Reading a Designed Interface: A Minibinder on a DUF3718 Domain

The surface covered by this binder is a mostly greasy patch with a polar rim. Two helices, the edge of a strand and the loops between them form it on the target, a DUF3718 domain-containing protein from Colwelliaceae. The binder is a minibinder of 63 residues. Every structure and outcome below is computed, not measured: the effect of each edit was judged by how well a structure prediction model rated the resulting interface. Whether any of these designs binds in reality is unknown.

Target sequence: MKTLKALTLASITSVSLFAAFNSSAGMDPYIESALINVCKSAQSDDLGEMRSTIKGYHLNEKTVAMKVVCNGENIINFAENSGAHTTASHLEKRLGSREIVDLAQSYAVNF

Starting binder sequence: MSEEVKEIIREPYRLFDENPEEGLEEMRKTFREYRERDPEETEEFMFAYLDLRRELREREAQQ

Folding the sequences together gives this model.
Amino acid sequence: MKTLKALTLASITSVSLFAAFNSSAGMDPYIESALINVCKSAQSDDLGEMRSTIKGYHLNEKTVAMKVVCNGENIINFAENSGAHTTASHLEKRLGSREIVDLAQSYAVNF
Amino acid sequence: MSEEVKEIIREPYRLFDENPEEGLEEMRKTFREYRERDPEETEEFMFAYLDLRRELREREAQQ
């Protein structure tokens, strides 16, 4: 009773090879760069630089505060742990205290 | 998400259901195209790409 499996296994193997070859090269380089630059701008503690960087990538500050993870920390904690209290405080205000958020999957970069 | 973005990303999602790697690549191309054509929607396309990428990587982790 294994003949059907043998035929489908051969076809699946070919498709899997293509999938593995093409699928996991990594995050799109432009998007990865955008997220890294947003993280670094928060780390700089320069509010004008951070706001300009986020706006320049056409991103929303609330969404950045909610979803961006820098080196394993959400961007607010990343900024705070870097001593960047001005940018961290700004992002915390943008996130707000009454927002209803499931634990959304984050968008992580490491640099 | 705007109705316009929903319509545009329908094809990448359809391809993703058939072949996840092809769907993710189509979403990447869609992001790159619409970033040039309509920057105001960049965030929505970027996150659609990142969401599909996360889904693919989760499926790979289950294998």

In the starting model, helices 2 and 3 of the binder lie against the target. Binder Phe31, Met46 and Leu50 meet target Ile31, with Leu59 and Met27 close by, while binder Phe47 rests on target Thr63 and Tyr107. Around this core, binder Arg28 and Arg32 form salt bridges with target Asp28, and binder Glu43 hydrogen-bonds to the backbone of target Asn60. Each design below carried several edits at once, made on the parent sequence, which is the best design so far.

1. The first design combined P12L + R32H + M46F, in helices 1, 2 and 3. It performed on a par with the parent sequence in silico, so the starting sequence stayed the parent. Position 12 touched nothing on the target before or after. His32 replaced Arg32's salt bridge to target Asp28 with a hydrogen bond, and also met target Tyr30. Phe46 kept Met46's contacts with target Ile31 and Leu59 and added Ala34 and Leu35. Phenylalanine probably suits this spot because it is large and nonpolar, like its surroundings, though the binder also shifted, and the contacts do not show why the gain failed to register.

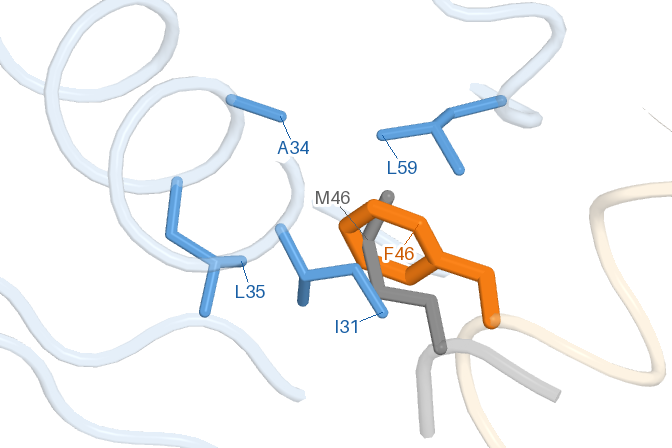
M46F beside target Ile31, Ala34, Leu35 and Leu59, with the old side chain gray, the new one orange and the target's residues blue. The close-ups each come from a single predicted structure, whose polar contacts are dashed; the text goes by what most predictions agree on, which may be fewer bonds.

2. Next came R35Y + P39Q + F47Y, in helix 2, the following loop and helix 3. This design underperformed the parent sequence in silico by a wide margin, and its edits were dropped. Tyr35 still lay against target Tyr30, as Arg35 had. Gln39 lost Pro39's contact with target His58. Tyr47 kept Phe47's contacts with target Thr63 and Tyr107, and gained Leu59 and a hydrogen bond to the backbone of Asn60. Elsewhere, binder Arg54 lost its hydrogen bond to the backbone of target Ser106. The contacts do not account for so large a drop.

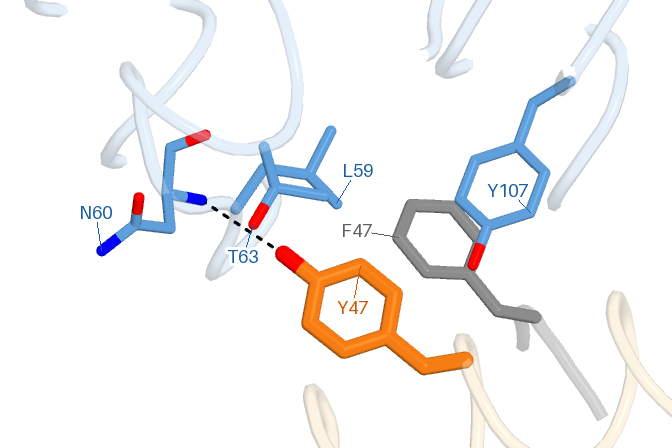
F47Y beside target Leu59, Asn60, Thr63 and Tyr107.

3. The edits E21D + M46A + F47M followed, one in helix 2 and two in helix 3. In silico, the parent sequence outperformed this design by far and was retained. Asp21 exchanged a contact with target Ser23 for a hydrogen bond to Ser24. Ala46 lost Met46's hold on target Leu59 and kept only a faint touch on Ile31, while Met47 reached Tyr107 but no longer Thr63. A likely reason is size: alanine is too small to cover the greasy patch that methionine had covered.

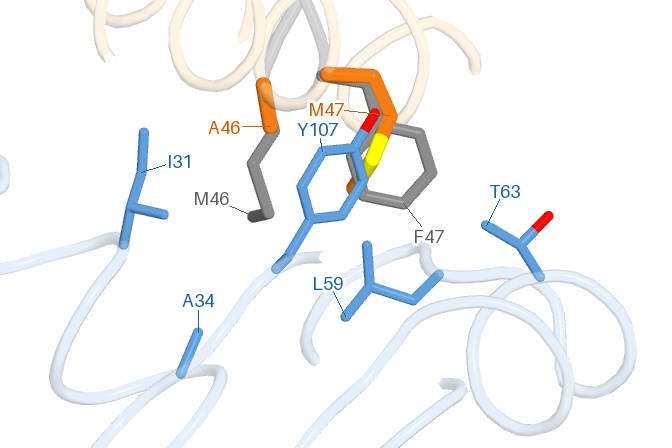
F47M and M46A beside target Ile31, Ala34, Leu59, Thr63 and Tyr107.

4. All in helix 3, E44P + R53F + R54K made up the next design. It outperformed the parent sequence in silico, and all its edits were carried forward. Position 44, near the start of the helix, had no steady target contact either way. Phe53 kept Arg53's contact with target Met27 and added Gly26. Lys54 preserved Arg54's hydrogen bond to the backbone of target Ser106, and moved from Gln105 to Tyr107. Nearby, binder Arg57 gained a hydrogen bond to the backbone of target Ala25. Nonpolar Phe53 may simply suit Met27 better than a charged arginine, but the edits were not tested apart.

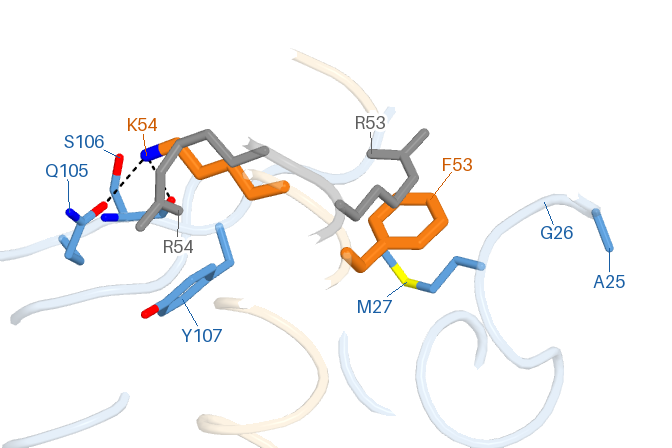
R54K and R53F beside target Ala25, Gly26, Met27, Gln105, Ser106 and Tyr107.

5. On this new parent, R32N + Y49K + K54I changed one residue in helix 2 and two in helix 3. The result underperformed heavily in silico, leaving the parent sequence in place. Asn32 lost Arg32's salt bridge to target Asp28. Lys49 formed a salt bridge there instead, but gave up Tyr49's contact with target Ile31 and its hydrogen bond to the backbone of Asp28. Binder Arg28 also came away from Asp28. Ile54 still touched target Tyr107 but lost the bond to Ser106, probably because its side chain has no group that can hydrogen-bond.

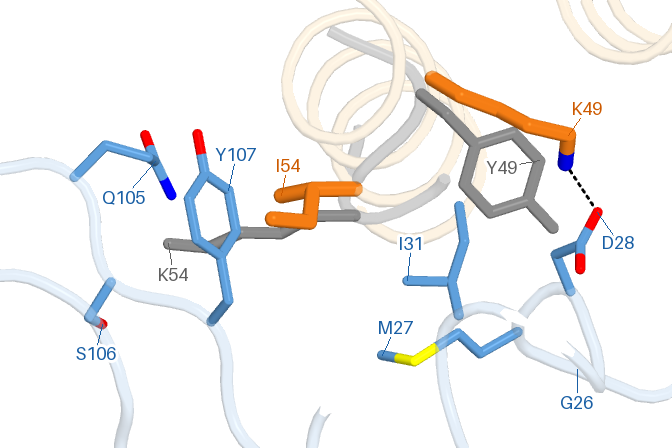
Y49K and K54I beside target Gly26, Met27, Asp28, Ile31, Gln105, Ser106 and Tyr107.

6. R28K + E40H + E43T touched helix 2, the loop and helix 3. Again the design fell far short of the parent sequence, underperforming in silico, and was set aside. Lys28 stayed near target Asp28 without Arg28's salt bridge, and His40 lost Glu40's hydrogen bond to target His58. Thr43, by contrast, kept Glu43's contacts with target Leu59, Asn60 and Thr63 and its hydrogen bond to the backbone of Asn60, adding one to that of His58. The weaker polar pairing at Asp28 and His58 may have contributed; the contacts at position 43 offer no explanation.

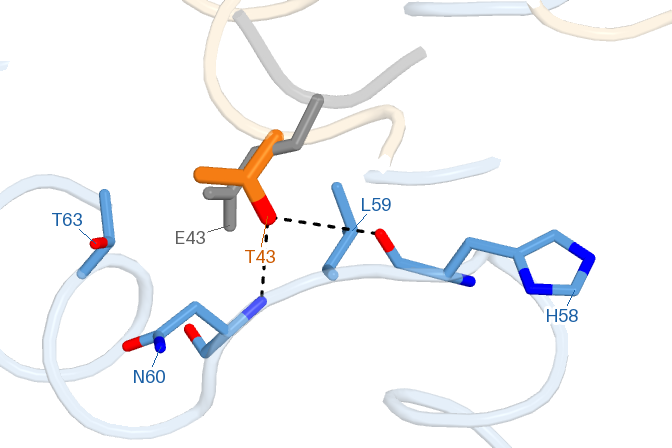
E43T beside target His58, Leu59, Asn60 and Thr63.

7. A second design with R28K joined it to P39N in the loop and R57Y in helix 3. In silico it, too, underperformed the parent sequence by a large margin, and nothing was kept. Lys28 once more lacked the salt bridge to target Asp28. Asn39 lost Pro39's contact with target His58, and Tyr57 lost Arg57's hydrogen bond to the backbone of target Ala25. New contacts from binder Phe47 to Leu59 and from Lys54 to the backbone of Ala104 did not offset this. Lost polar contacts at the rim are a plausible cause, though shared among the edits.

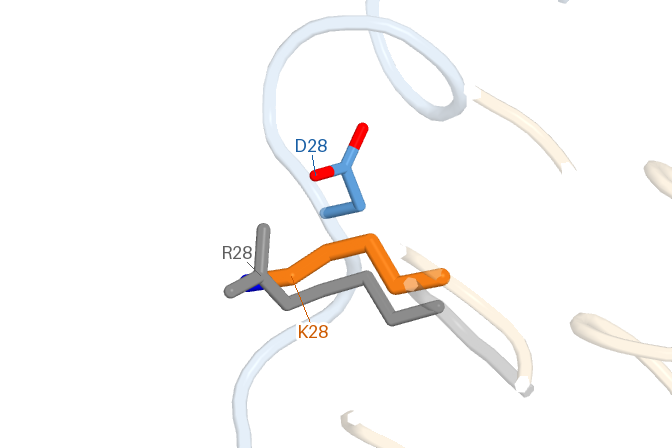
R28K beside target Asp28.

8. F47P + L50F + E60L all fell in helix 3. Far outperformed in silico by the parent sequence, this design was abandoned. In the parent, Phe47 covered target Thr63 and Tyr107, Leu50 met Met27, Ile31, Leu35 and Tyr107, and Glu60 hydrogen-bonded to Ser24. The model could not place the edited binder with any certainty, so its new contacts cannot be read. Proline is the likeliest culprit, since it tends to break a helix when set in its middle.

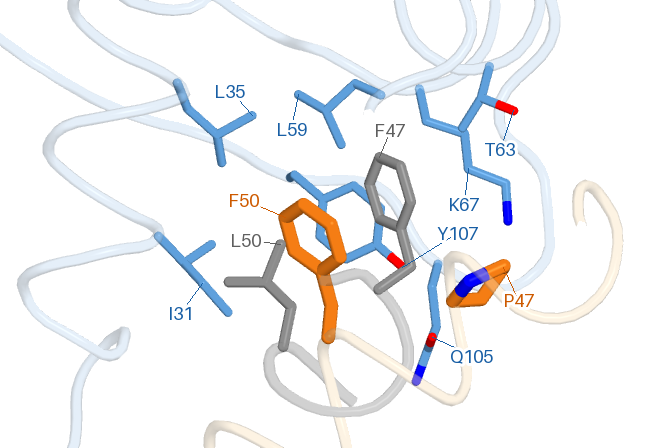
L50F and F47P beside target Ile31, Leu35, Leu59, Thr63, Lys67, Gln105 and Tyr107.

9. Then R35L in helix 2 was paired with E43N + L50Q in helix 3. The design greatly underperformed the parent sequence in silico, which therefore stayed. Leu35 kept Arg35's contact with target Tyr30. Asn43 moved its hydrogen bond from the backbone of target Asn60 to that of His58, letting go of Leu59 and Thr63. Gln50 held on to target Tyr107 but lost Met27, Ile31 and Leu35. A polar glutamine is probably a poor match for that nonpolar pocket.

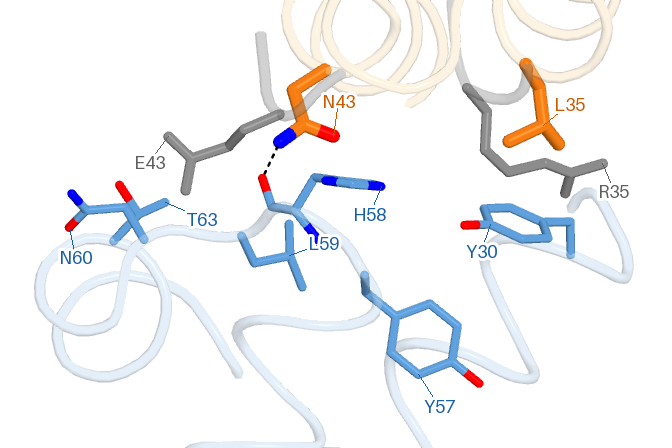
E43N and R35L beside target Tyr30, Tyr57, His58, Leu59, Asn60 and Thr63.

10. E21L + Y49H + R57W came next, in helix 2 and twice in helix 3. Measured in silico against the parent sequence, the design underperformed badly, and its edits went no further. Position 21 had no steady contact in either version. His49 kept Tyr49's contacts with target Asp28 and Ile31, including the hydrogen bond to the backbone of Asp28, and added Met27. Trp57 lost Arg57's hydrogen bond to the backbone of target Ala25, and the binder shifted. That lost bond is the plainest candidate, but it does not prove the cause.

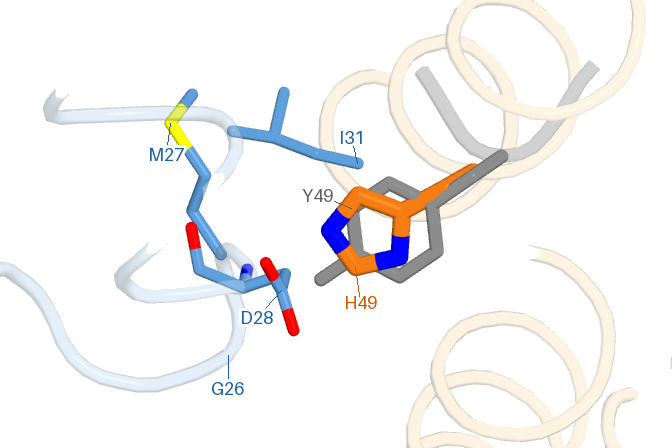
Y49H beside target Gly26, Met27, Asp28 and Ile31.

11. R28K returned with T42L + E43K, the latter two at the start of helix 3. The parent sequence held its place, as this design underperformed it in silico by a wide margin. Before the edits, Arg28 paired with target Asp28, Thr42 grazed Tyr57 and His58, and Glu43 met Leu59, Asn60 and Thr63. Afterward the predicted placement was too uncertain to interpret. Reversing the charge at position 43 may have been the most disruptive step, though three edits changed together.

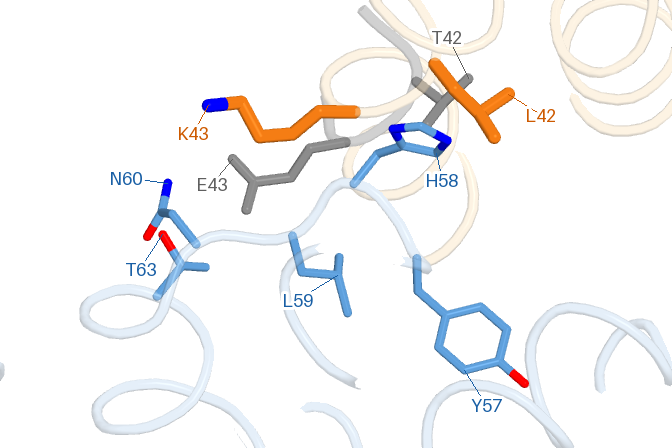
E43K and T42L beside target Tyr57, His58, Leu59, Asn60 and Thr63.

12. R28H in helix 2 was combined with M46F + F47W in helix 3. This design outperformed the parent sequence in silico and became the new parent, carrying all its edits forward. His28 exchanged Arg28's salt bridge to target Asp28 for a hydrogen bond. Phe46 again reached Ala34 and Leu35 as well as Ile31 and Leu59. Trp47 kept Phe47's contacts with Thr63 and Tyr107 and extended to Leu59, Lys67 and Val68. The larger aromatic surface probably covers more of the greasy patch, but no single edit can claim the gain.

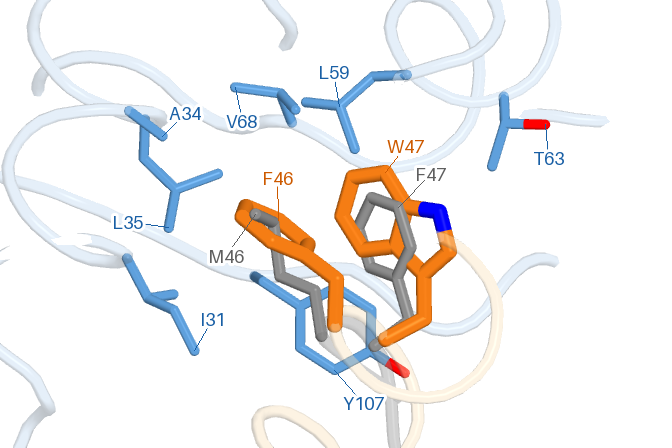
F47W and M46F beside target Ile31, Ala34, Leu35, Leu59, Thr63, Val68 and Tyr107.

13. From the new parent, R35K in helix 2 was tried with E43K + F46A in helix 3. The design underperformed in silico by a long way, and the parent sequence was unchanged. Arg35 had rested on target Tyr30, Glu43 had held Leu59 and Asn60, and Phe46 had covered Ile31, Ala34, Leu35 and Leu59. With the edits, the model gave no trustworthy placement. Shrinking Phe46 to alanine would expose much of the greasy patch, a likely part of the loss alongside the reversed charge at 43.

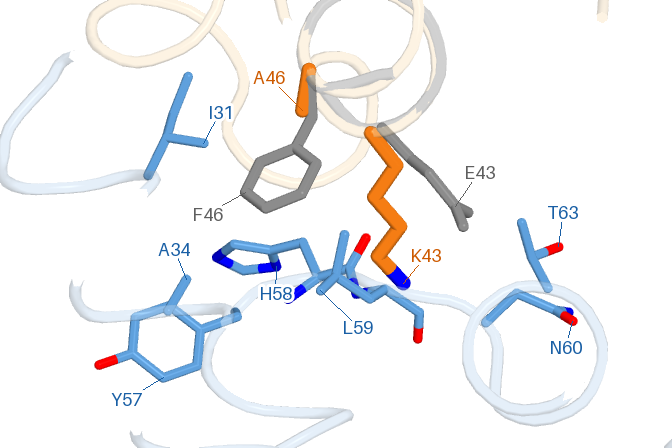
E43K and F46A, the variant laid onto the earlier design's pose, beside target Ile31, Ala34, Tyr57, His58, Leu59, Asn60 and Thr63.

14. L50F + D51Y + R57I were all placed in helix 3. In silico, the parent sequence again outperformed the newcomer by far and was kept. Phe50 retained target Met27, Leu35 and Tyr107, gained Ala108, and lost Ile31. Tyr51 lost Asp51's light touch on Gln105 and Tyr107, and Ile57 lost the hydrogen bond to the backbone of Ala25. Binder Lys54 also lost its contacts with Ser106 and Tyr107. Phe50 may be too bulky for a place that leucine fits, pushing its neighbors aside.

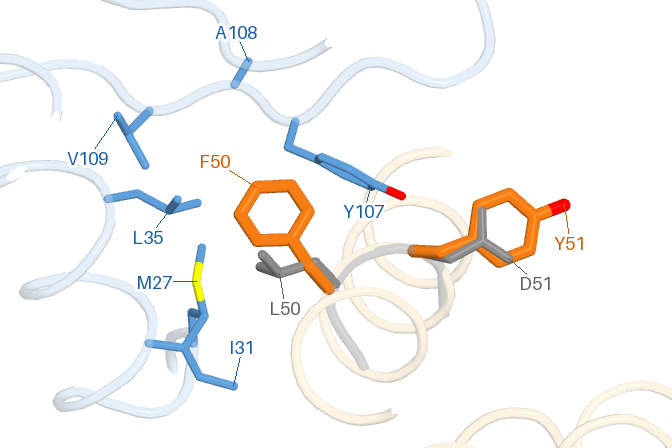
L50F and D51Y, the old binder laid onto the new pose, beside target Met27, Ile31, Leu35, Tyr107, Ala108 and Val109.

15. The next design set R35N in helix 2 beside E43N + R57T in helix 3. It underperformed the parent sequence in silico, again heavily, and was not adopted. Asn35 only grazed target Tyr30, where Arg35 had rested firmly. Asn43 skimmed His58, Leu59 and Asn60 without Glu43's hydrogen bond to the backbone of Asn60, and Thr57 lost the one to the backbone of Ala25. All the new side chains are shorter, so they probably could not reach as far.

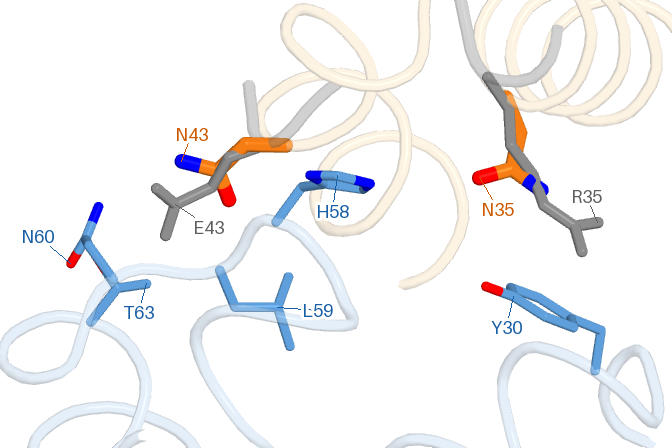
E43N and R35N beside target Tyr30, His58, Leu59, Asn60 and Thr63.

16. L50R + F53Y + K54Q altered a stretch of helix 3. The design underperformed in silico by a wide margin, so the parent sequence remained. Arg50 kept target Met27 and Tyr107 but lost Ile31 and Leu35. Tyr53 held Phe53's contacts with Gly26 and Met27 and added a hydrogen bond to the backbone of Met27. Gln54 lost every steady contact Lys54 had made with Gln105, Ser106 and Tyr107, and the binder shifted. A charged arginine in the nonpolar pocket is a likely source of trouble.

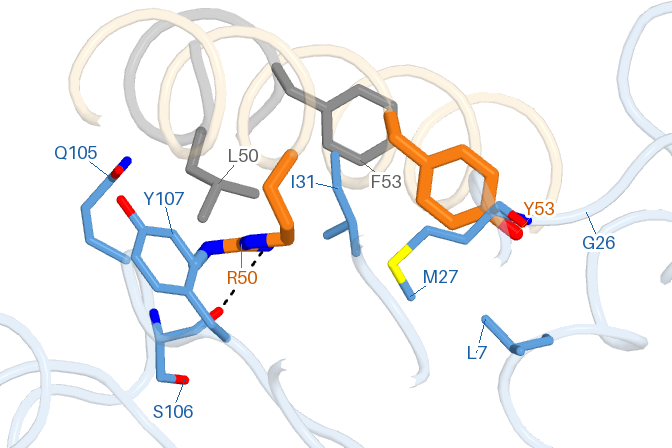
L50R and F53Y beside target Leu7, Gly26, Met27, Ile31, Gln105, Ser106 and Tyr107.

17. E40D in the loop was joined by W47F + K54R in helix 3. The outcome was level: in silico this design neither outperformed nor underperformed the parent sequence to any clear degree, and the parent was retained. Asp40 gained a hydrogen bond to target His58, which Glu40 had only grazed. Phe47 lost Trp47's contact with Val68 but kept Leu59, Thr63, Lys67 and Tyr107. Arg54 kept all of Lys54's contacts. Each edit preserved the character of the side chain, acidic, aromatic or positively charged, which may explain the small effect.

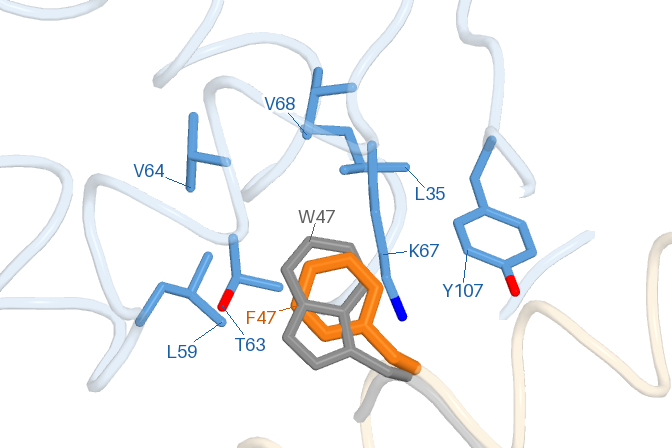
W47F beside target Leu35, Leu59, Thr63, Val64, Lys67, Val68 and Tyr107.

18. F31V in helix 2, E40Q in the loop and E43M in helix 3 were then combined. The design was far outperformed by the parent sequence in silico, and its edits were discarded. Val31 kept target Ile31 but lost Phe31's contact with Tyr30. Gln40 grazed His58 much as Glu40 had. Met43 still lay on Leu59 and Asn60 but lost the hydrogen bond to the backbone of Asn60, and binder Lys54 lost its bond to that of Ser106. Methionine's nonpolar side chain probably cannot replace glutamate's polar role.

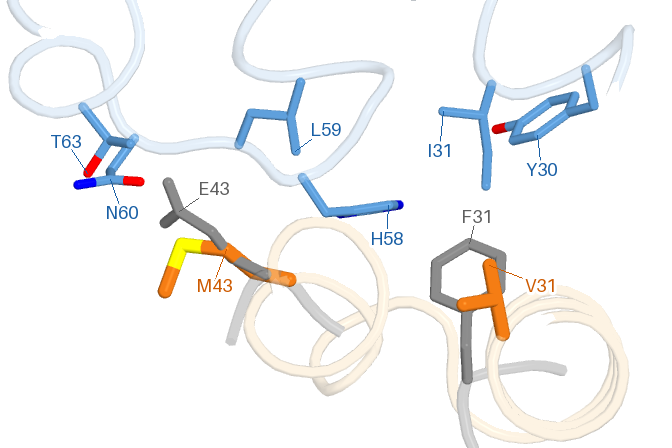
E43M and F31V beside target Tyr30, Ile31, His58, Leu59, Asn60 and Thr63.

19. E43F + F46E + K54F changed three contact residues of helix 3. In silico the design underperformed the parent sequence by a wide margin and was rejected. The parent's Glu43 bonded to the backbone of target Asn60, its Phe46 covered Ile31, Ala34, Leu35 and Leu59, and its Lys54 bonded to Gln105 and the backbone of Ser106. No reliable placement emerged for the edited binder. Putting a negative charge at position 46, amid nonpolar residues, is a probable reason.

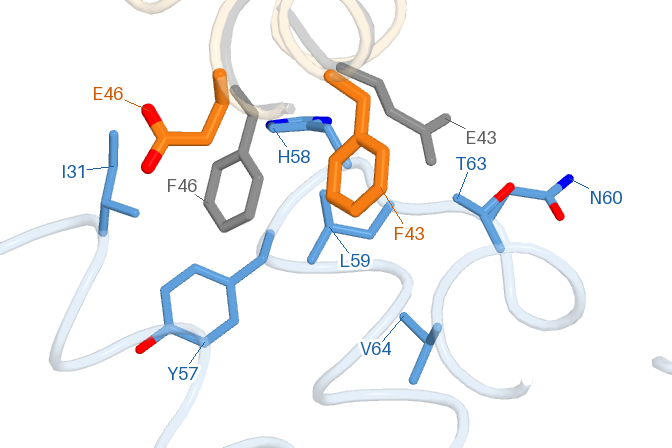
E43F and F46E, the variant laid onto the earlier design's pose, beside target Ile31, Tyr57, His58, Leu59, Asn60, Thr63 and Val64.

The best design overall was therefore the twelfth, which outperformed the starting sequence in silico. It carries R28H + E44P + M46F + F47W + R53F + R54K.

Final binder sequence: MSEEVKEIIREPYRLFDENPEEGLEEMHKTFREYRERDPEETEPFFWAYLDLFKELREREAQQ

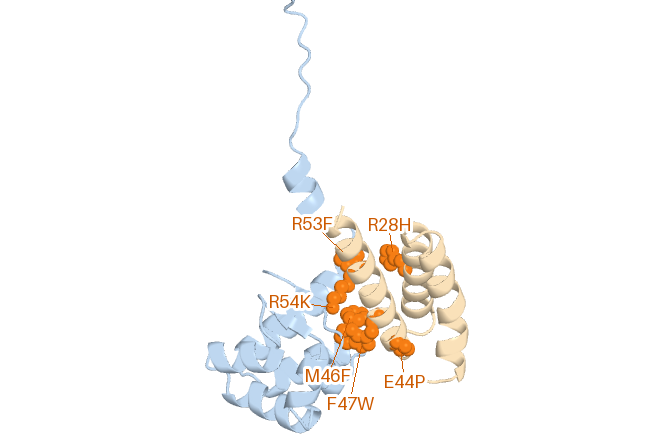
The whole final complex, with the target pale blue, the binder pale orange, and the side chains that differ from the start shown as orange spheres.

What does this target want from a binder? The predictions favor a greasy, well-filled center on helix 3. Position 46 needs a large nonpolar side chain against target Ile31, Ala34, Leu35 and Leu59: phenylalanine and methionine both appeared in good designs, while alanine and glutamate appeared only in poor ones. Position 47 favors a broad aromatic such as tryptophan or phenylalanine; tyrosine, methionine and proline all came in designs that fell far behind. Leucine is the safest choice at position 50, since phenylalanine, glutamine and arginine each accompanied large losses. Phenylalanine at 53 suits target Gly26 and Met27.

The rim calls for matched polar groups. Glutamate at 43 is strongly favored, as every replacement came with a large drop. A positive charge at 54, lysine or arginine, suits the loop at target Gln105 and Ser106. At 57, arginine is the choice that reaches the backbone of target Ala25. Near target Asp28, histidine or arginine at 28 looks better than lysine, and tyrosine at 49 is the safer choice.

What to avoid is a small or charged residue in the center, a proline in the middle of helix 3, and a reversed charge at 43. Because edits were always tested together, these are leanings drawn from predictions, not isolated effects, and only experiments could show whether they hold.